The starting design was an 86-residue minibinder against ClpS, the bacterial adapter protein of the ATP-dependent Clp protease.

Target sequence: MSGQETFNDTHSATQSRSGTQEPSLYKVVLLNDDFTPMDFVVELIMKFFRKSLEESTRIMLNVHHEGRGVCGIYPREIAETKVLEVNSHARRSGHPLKCLMERD

Starting binder: SEEEPGVEILSLEPAPGFKIKKDENGKPIRENKLVIARARKNGKTYTVKASVEIDVDALDVPEEARAIMRKLRREIYKALREKENQ

Predicted structure:
């Protein structure tokens, strides 16, 4: 179990931060493409972001319909790890799916 | 774990150029992780590329994953210093 247990899981309620006196948080985002199968995206979200099937499907639909979907918000070191892990998994699976992080 | 003073990472994304090395049986053994980072340093924003080569299973091991991230961050900071000195 990671340090996420000390993070309040109410992600939306704690996002108003200045960034000068608190740790920076990063959105980890999936980008849409025309080639990665939707079921692969759902399974990836469940595996790497520990979301339920229902929530992972909702995020995948955001990716498909909005061009991008936020999979979670994390401190920098965790977000960096997610980006590398997810992109590595997608490439080894033969898919061009891109994962990035950006300041929240 | 050592931060470079005055640097804030704004974004990190994969760059084109994925390369994978395989053994004699075609099994993947090492891969190149090339990234594009945007960072702010002293009020200026820079875009840099950095890369590390890793064993394909390394990210599954927390201690190795942390070492990889430290190495990648050092490469990002090196690239920032090079841009700053141009």

All structures and outcomes here came from prediction, and no affinity was measured.

The binder's first strand lay along a target strand, with backbone hydrogen bonds from binder Leu10 and Leu12 to target Arg103 and Met101, respectively. On the neighbouring target helix, Leu84 was surrounded by binder Lys33, Leu59, Met69 and Leu72. Salt bridges flanked this patch, joining binder Glu3 to target Arg76 and binder Arg73 to target Glu80 on one side, and binder Glu31 to target Arg92 on the other. Each step edited the best design so far, called the parent, and was compared with it.

## Step 1: A65L

A65L, in the binder's first helix, was predicted to be neutral and was not kept. Alanine had no consistent target contact, whereas leucine reached target Thr81 and Glu85, and binder Leu12 also met target Glu80. The extra contact brought no evident advantage.

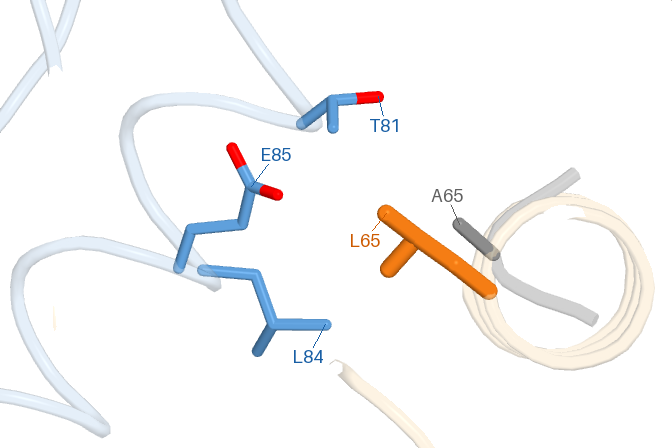
A65L near target Thr81, Leu84 and Glu85, with the old side chain gray, the new one orange and target residues blue. Only one of the repeated predictions is pictured each time, with dashes for its possible hydrogen bonds; some don't hold up in repeat predictions, and the text doesn't count them.

## Step 2: R73P

With R73P, in the same helix, the modelled interaction got weaker. Arginine had formed a salt bridge with target Glu80 and rested against target Arg76 despite their like charges. Proline only grazed Glu80. Losing the bridge probably mattered, and proline, which cannot donate a backbone hydrogen bond, may also have strained the helix.

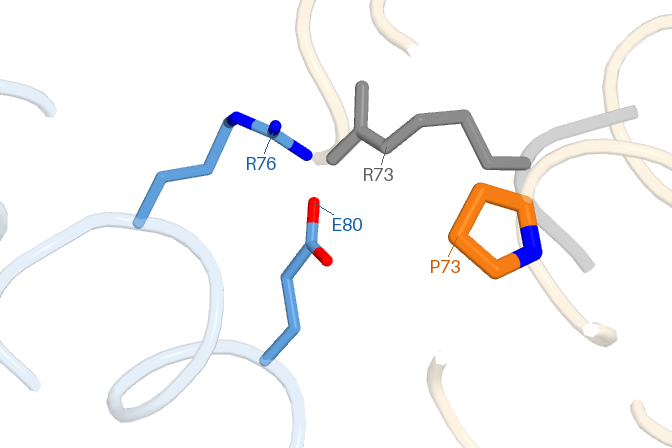
R73P beside target Arg76 and Glu80.

## Step 3: E13Y

The first-strand edit E13Y was predicted to be strongly deleterious. Glutamate had lain against target Leu100, but the tyrosine variant could not be placed reliably on the target. The ring may have fitted poorly, or the negative charge may have been useful near target Lys98.

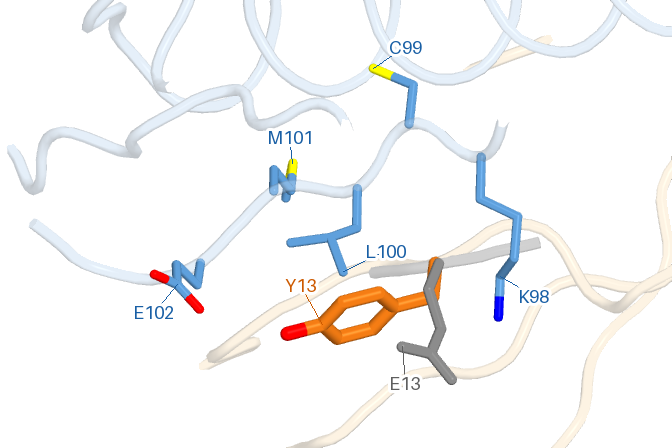
E13Y laid onto the parent's pose, alongside target Lys98 through Glu102.

## Step 4: E3D

E3D, in the binder's N-terminal loop, made the modelled interaction stronger, and this variant became the parent. Both glutamate and aspartate formed a salt bridge with target Arg76, so the contacts alone did not explain the gain. Possibly the shorter side chain gave up less freedom in making the same pair.

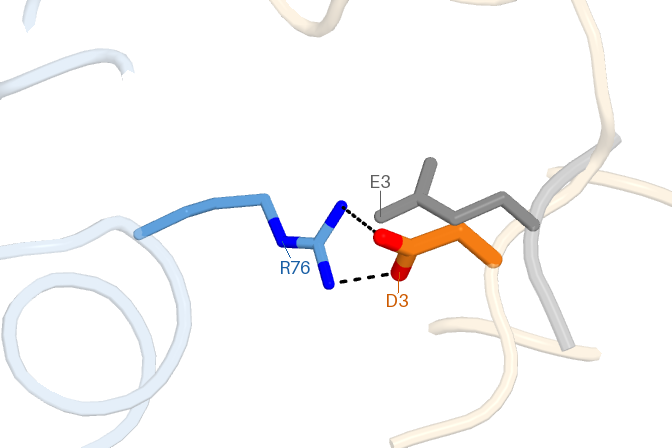
E3D next to target Arg76.

## Step 5: E2D

The same shortening one position earlier, E2D, left the modelled interaction essentially unchanged, and the parent kept Glu2. Neither side chain engaged the target consistently, so there was probably no pairing for the shorter acid to refine.

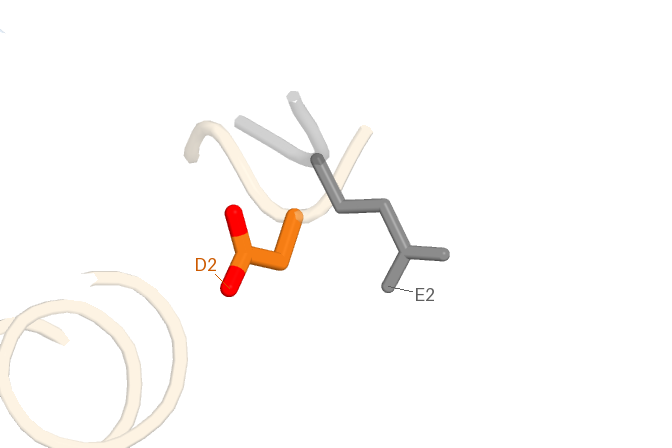
E2D, with no target residue close enough to draw.

## Step 6: M69F

After M69F in the first helix, the modelled interaction became much weaker. The parent's methionine sat against target Glu80, while the variant had no dependable binding pose. A flexible, unbranched chain may have suited a space between the helices that could not take a rigid ring.

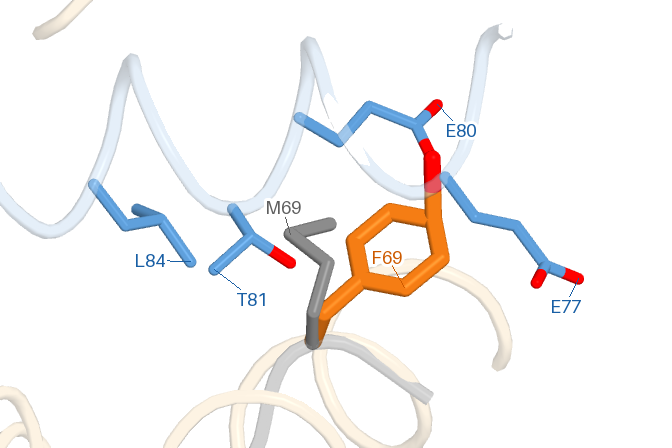
M69F among target Glu77, Glu80, Thr81 and Leu84.

## Step 7: V56D

The loop edit V56D was predicted to be deleterious. Valine's backbone had hydrogen-bonded to target Arg92, which aspartate scarcely reached. Binder Glu31 also lost its salt bridge to that arginine, although binder Ile54 gained contact with target Leu84. Adding an acid near Arg92 seemed to disturb its existing partners without making a new pair.

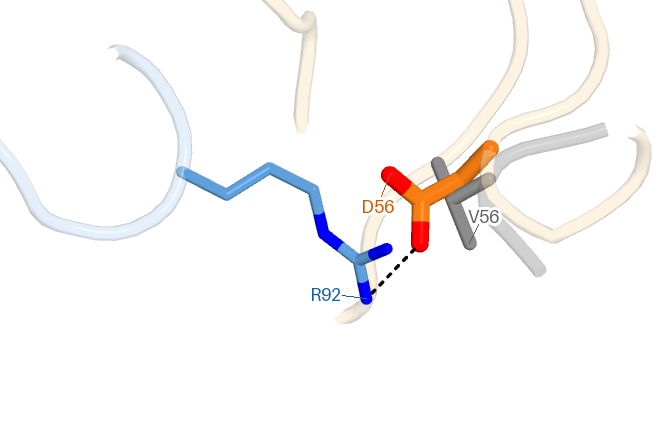
V56D near target Arg92.

## Step 8: E31H

E31H, in the third strand, weakened the modelled interaction sharply. Glutamate had supplied both a hydrogen bond to target Ser88 and a salt bridge to target Arg92. With histidine, the binder's placement was uncertain. A mostly uncharged ring was probably a poor substitute for a carboxylate serving both partners.

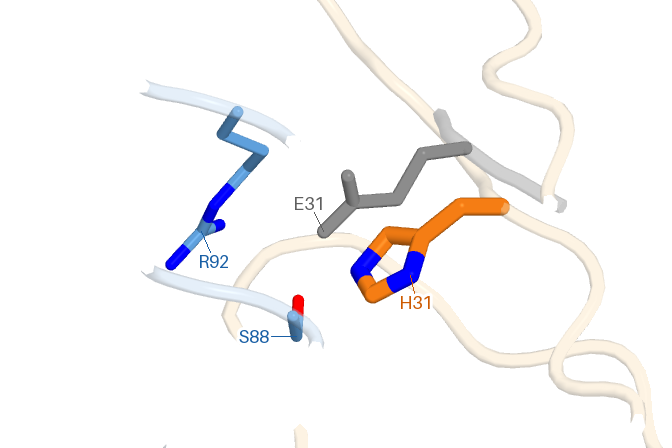
E31H with target Ser88 and Arg92.

## Step 9: S11Q

The prediction for S11Q, in the first strand, was deleterious. Serine had fitted against target Glu102, whereas glutamine only brushed target Leu100, Met101 and Glu102. The longer side chain made looser contact, suggesting that a small residue suited the closely paired strands.

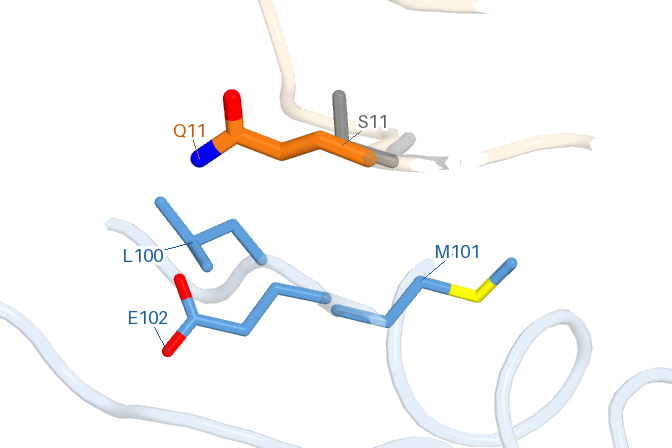
S11Q opposite target Leu100, Met101 and Glu102.

## Step 10: L72Y

L72Y, in the first helix, gave a far weaker modelled interaction. Leucine had made a hydrophobic contact with target Leu84, and no reliable pose emerged for the variant. Tyrosine's larger ring and polar hydroxyl were probably hard to accommodate in this patch.

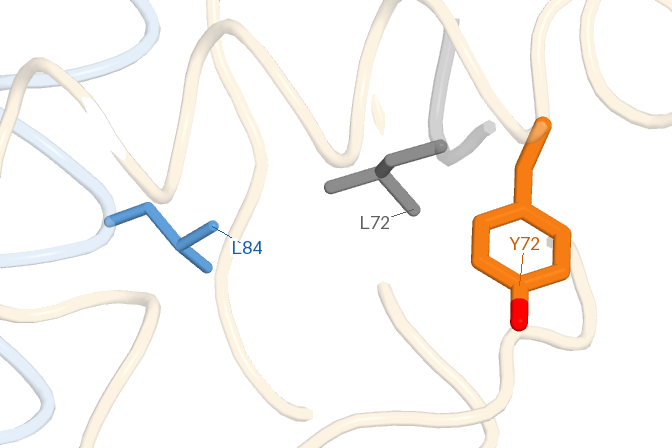
L72Y laid onto the parent's pose, near target Leu84.

## Step 11: E13R

A charge reversal in the first strand, E13R, was predicted to be highly deleterious. Where glutamate had contacted target Leu100, arginine left the complex without a trustworthy arrangement. Both arginine and the earlier tyrosine added bulk and removed a negative charge, so either change could have been responsible.

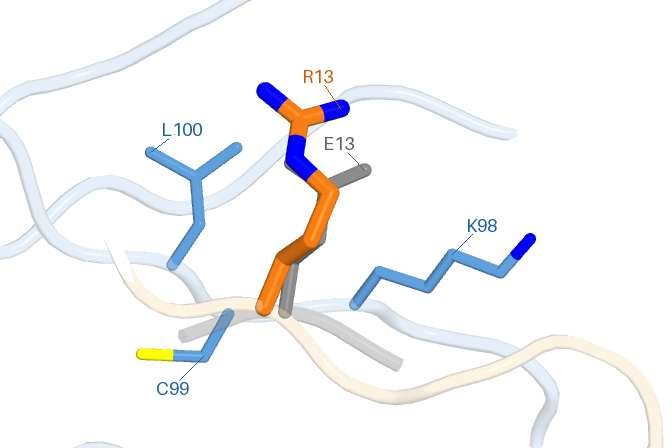
E13R beside target Lys98, Cys99 and Leu100.

## Step 12: P14I

P14I, further along that strand, came out neutral in the prediction and was not carried forward. Proline had touched target Asn87 and Lys98, while isoleucine touched Asn87 and Val83. Elsewhere, binder Leu59 gained contact with target Ser88, and binder Glu31 lost its bridge to target Arg92. The gains and losses may have cancelled.

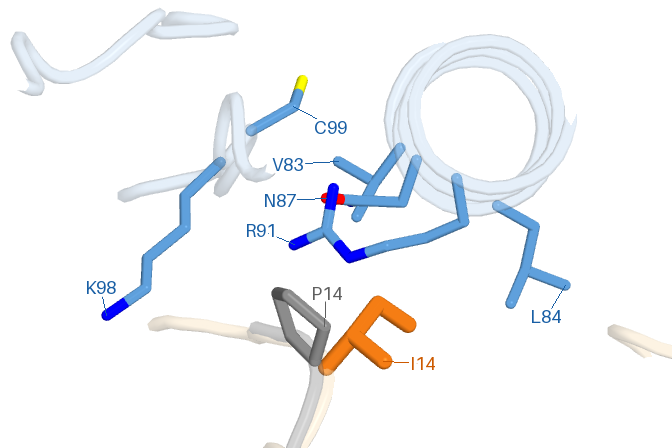
P14I with nearby target residues, including Val83, Asn87 and Lys98.

## Step 13: F18W

With the loop edit F18W, the modelled interaction got much stronger, and the new parent carried both E3D and F18W. Phenylalanine had leaned on target Arg91, whereas tryptophan lay against target Leu84 and Asn87. Binder Ile20 took up contact with Arg91, and binder Glu31 settled against target Ser88.

The larger ring plausibly covered the target helix more fully. The gain came despite binder Leu59 leaving target Leu84 and binder Lys33 approaching the like-charged target Arg92.

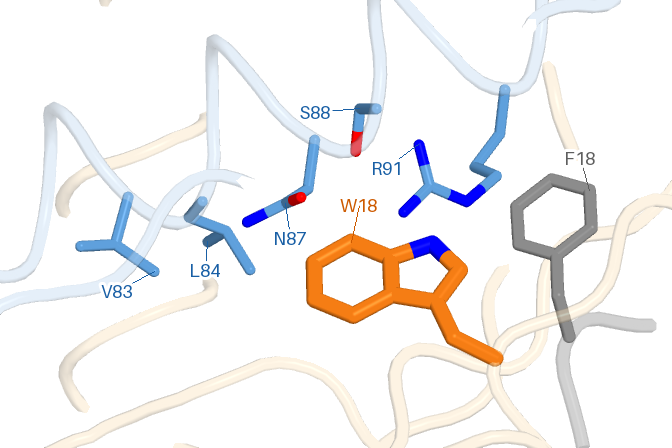
F18W facing target Val83, Leu84, Asn87, Ser88 and Arg91.

## Step 14: A65F

In the first helix, A65F was predicted to be severely deleterious. In this parent, alanine rested against target Glu85, and phenylalanine contacted target Thr81 instead. Where a methyl group already reached the target, a ring may have prevented the helices from sitting closely.

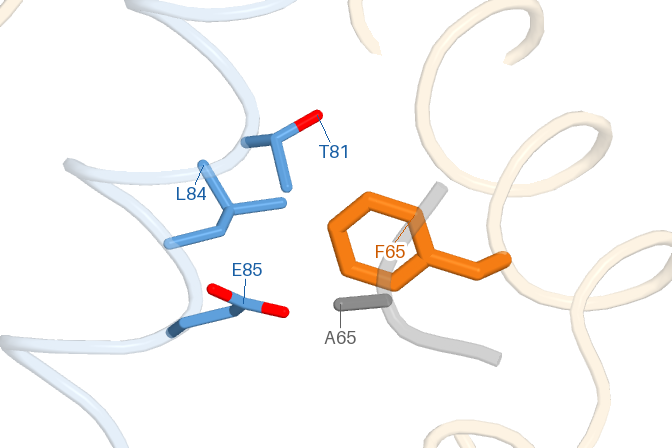
A65F near target Thr81, Leu84 and Glu85.

## Step 15: K49E

K49E, in the fourth strand, made the modelled interaction weaker. Neither residue had a lasting target contact, but binder Trp18 shifted from target Leu84 to Arg91, and binder Leu59 returned to Leu84. The charge reversal may have acted indirectly by changing how the binder sat.

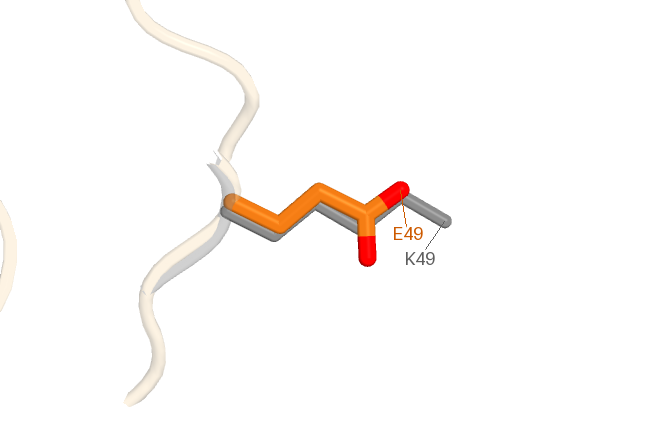
K49E, with no target residue within drawing range.

## Step 16: K22Y

The second-strand edit K22Y left the modelled interaction far weaker. Neither lysine nor tyrosine engaged the target steadily, and binder Glu31 lost its packing against target Ser88. That small change did not explain so large an effect.

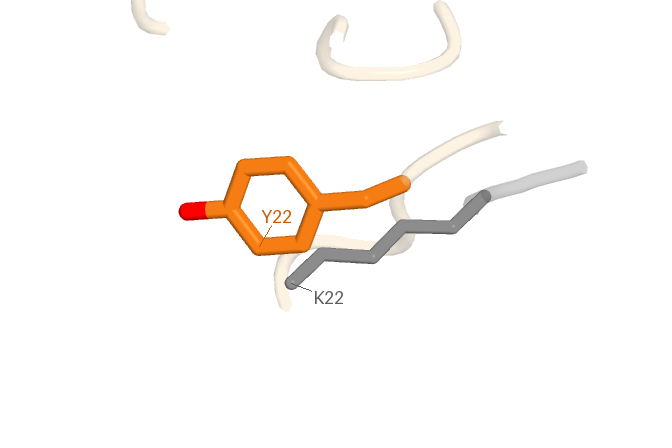
K22Y with the old binder laid onto the new pose and no target residue near enough to show.

## Step 17: A65L

A65L, now made on the parent carrying E3D and F18W, was predicted to be strongly deleterious. Leucine contacted target Thr81 and Glu85, just as when it was neutral in step 1. This time, however, the alanine it replaced already touched Glu85. The interface may have had less spare room, which would also fit the phenylalanine result. Tolerance on one parent did not transfer to another.

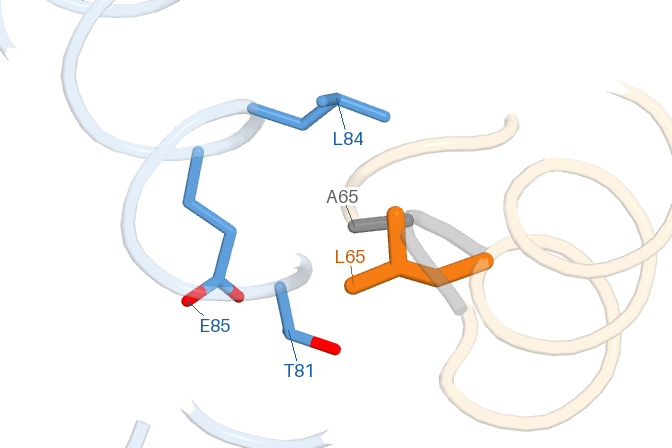
A65L beside target Thr81, Leu84 and Glu85.

## Step 18: R73F

Under the helix edit R73F, the modelled interaction weakened greatly. Arginine had still bridged to target Glu80 and lain against target Arg76, while the variant could not be positioned with confidence. Together with the proline result, this suggested that the salt bridge was worth more than relief from the nearby positive charge.

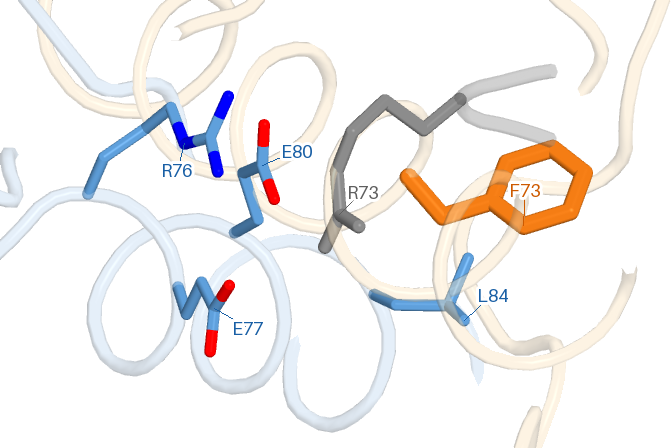
R73F laid onto the parent's pose, among target Arg76, Glu77, Glu80 and Leu84.

## Step 19: I9E

I9E, in the first strand, was predicted to be very deleterious. Isoleucine's backbone had hydrogen-bonded to target Tyr26, and the variant found no convincing pose. Glutamate has the same backbone groups, so the cause was probably indirect: replacing a hydrophobic, strand-favoring side chain with a charge may have unsettled the strand.

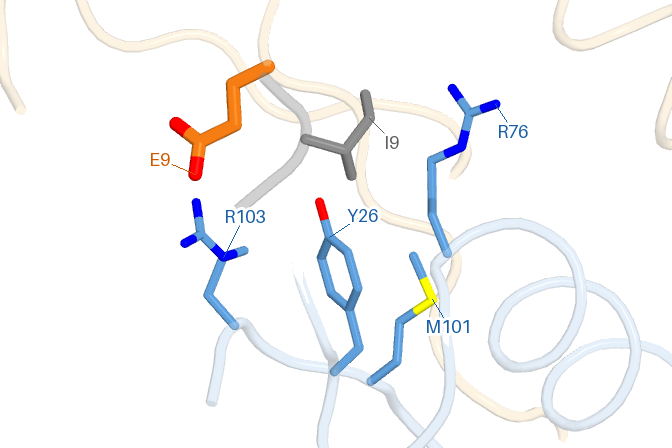
I9E laid onto the parent's pose, near target Tyr26, Arg76, Met101 and Arg103.

## The final design

The best design carried only E3D and F18W, and its modelled interaction was far stronger than that of the start.

Final binder: SEDEPGVEILSLEPAPGWKIKKDENGKPIRENKLVIARARKNGKTYTVKASVEIDVDALDVPEEARAIMRKLRREIYKALREKENQ

Its interface was predicted with confidence and retained the strand pairing. It also included a salt bridge from binder Asp60 to target Arg92 and a hydrogen bond from binder Tyr77 to target Arg76.

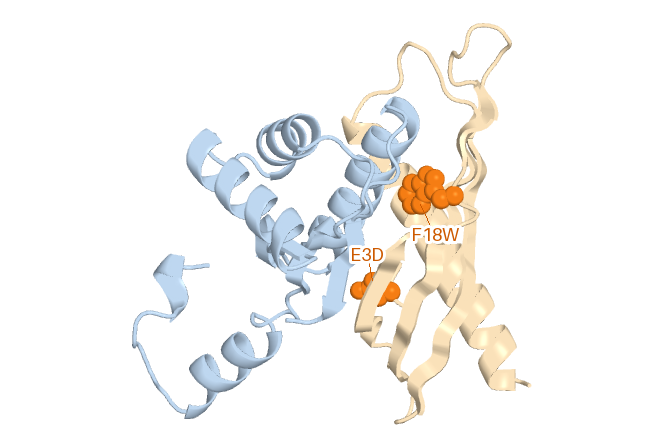
The final complex, with the target pale blue, the binder pale orange and the side chains from E3D and F18W as orange spheres.

## What ClpS wants from a binder

The predictions favored a binder strand paired with target Met101 and Arg103, carrying hydrophobic Ile9, small Ser11 and acidic Glu13, with proline or isoleucine tolerated at position 14. They also favored covering target Leu84 with a large aromatic, binder Trp18, and with nonaromatic hydrophobic side chains at binder Met69 and Leu72. Around that patch they preferred matched charges: binder Asp3 for target Arg76, binder Arg73 for target Glu80, and binder Glu31 for target Arg92, with its hydrogen bond to Ser88.

They disfavored rings at binder positions 69 and 72, bulk at 65 in the final design, an acid at 9 or 56, and removal of the charged side chains at 13, 31 and 73. Edits to binder Lys22 and Lys49 were also predicted to be costly, so a residue without target contacts was not necessarily free to change.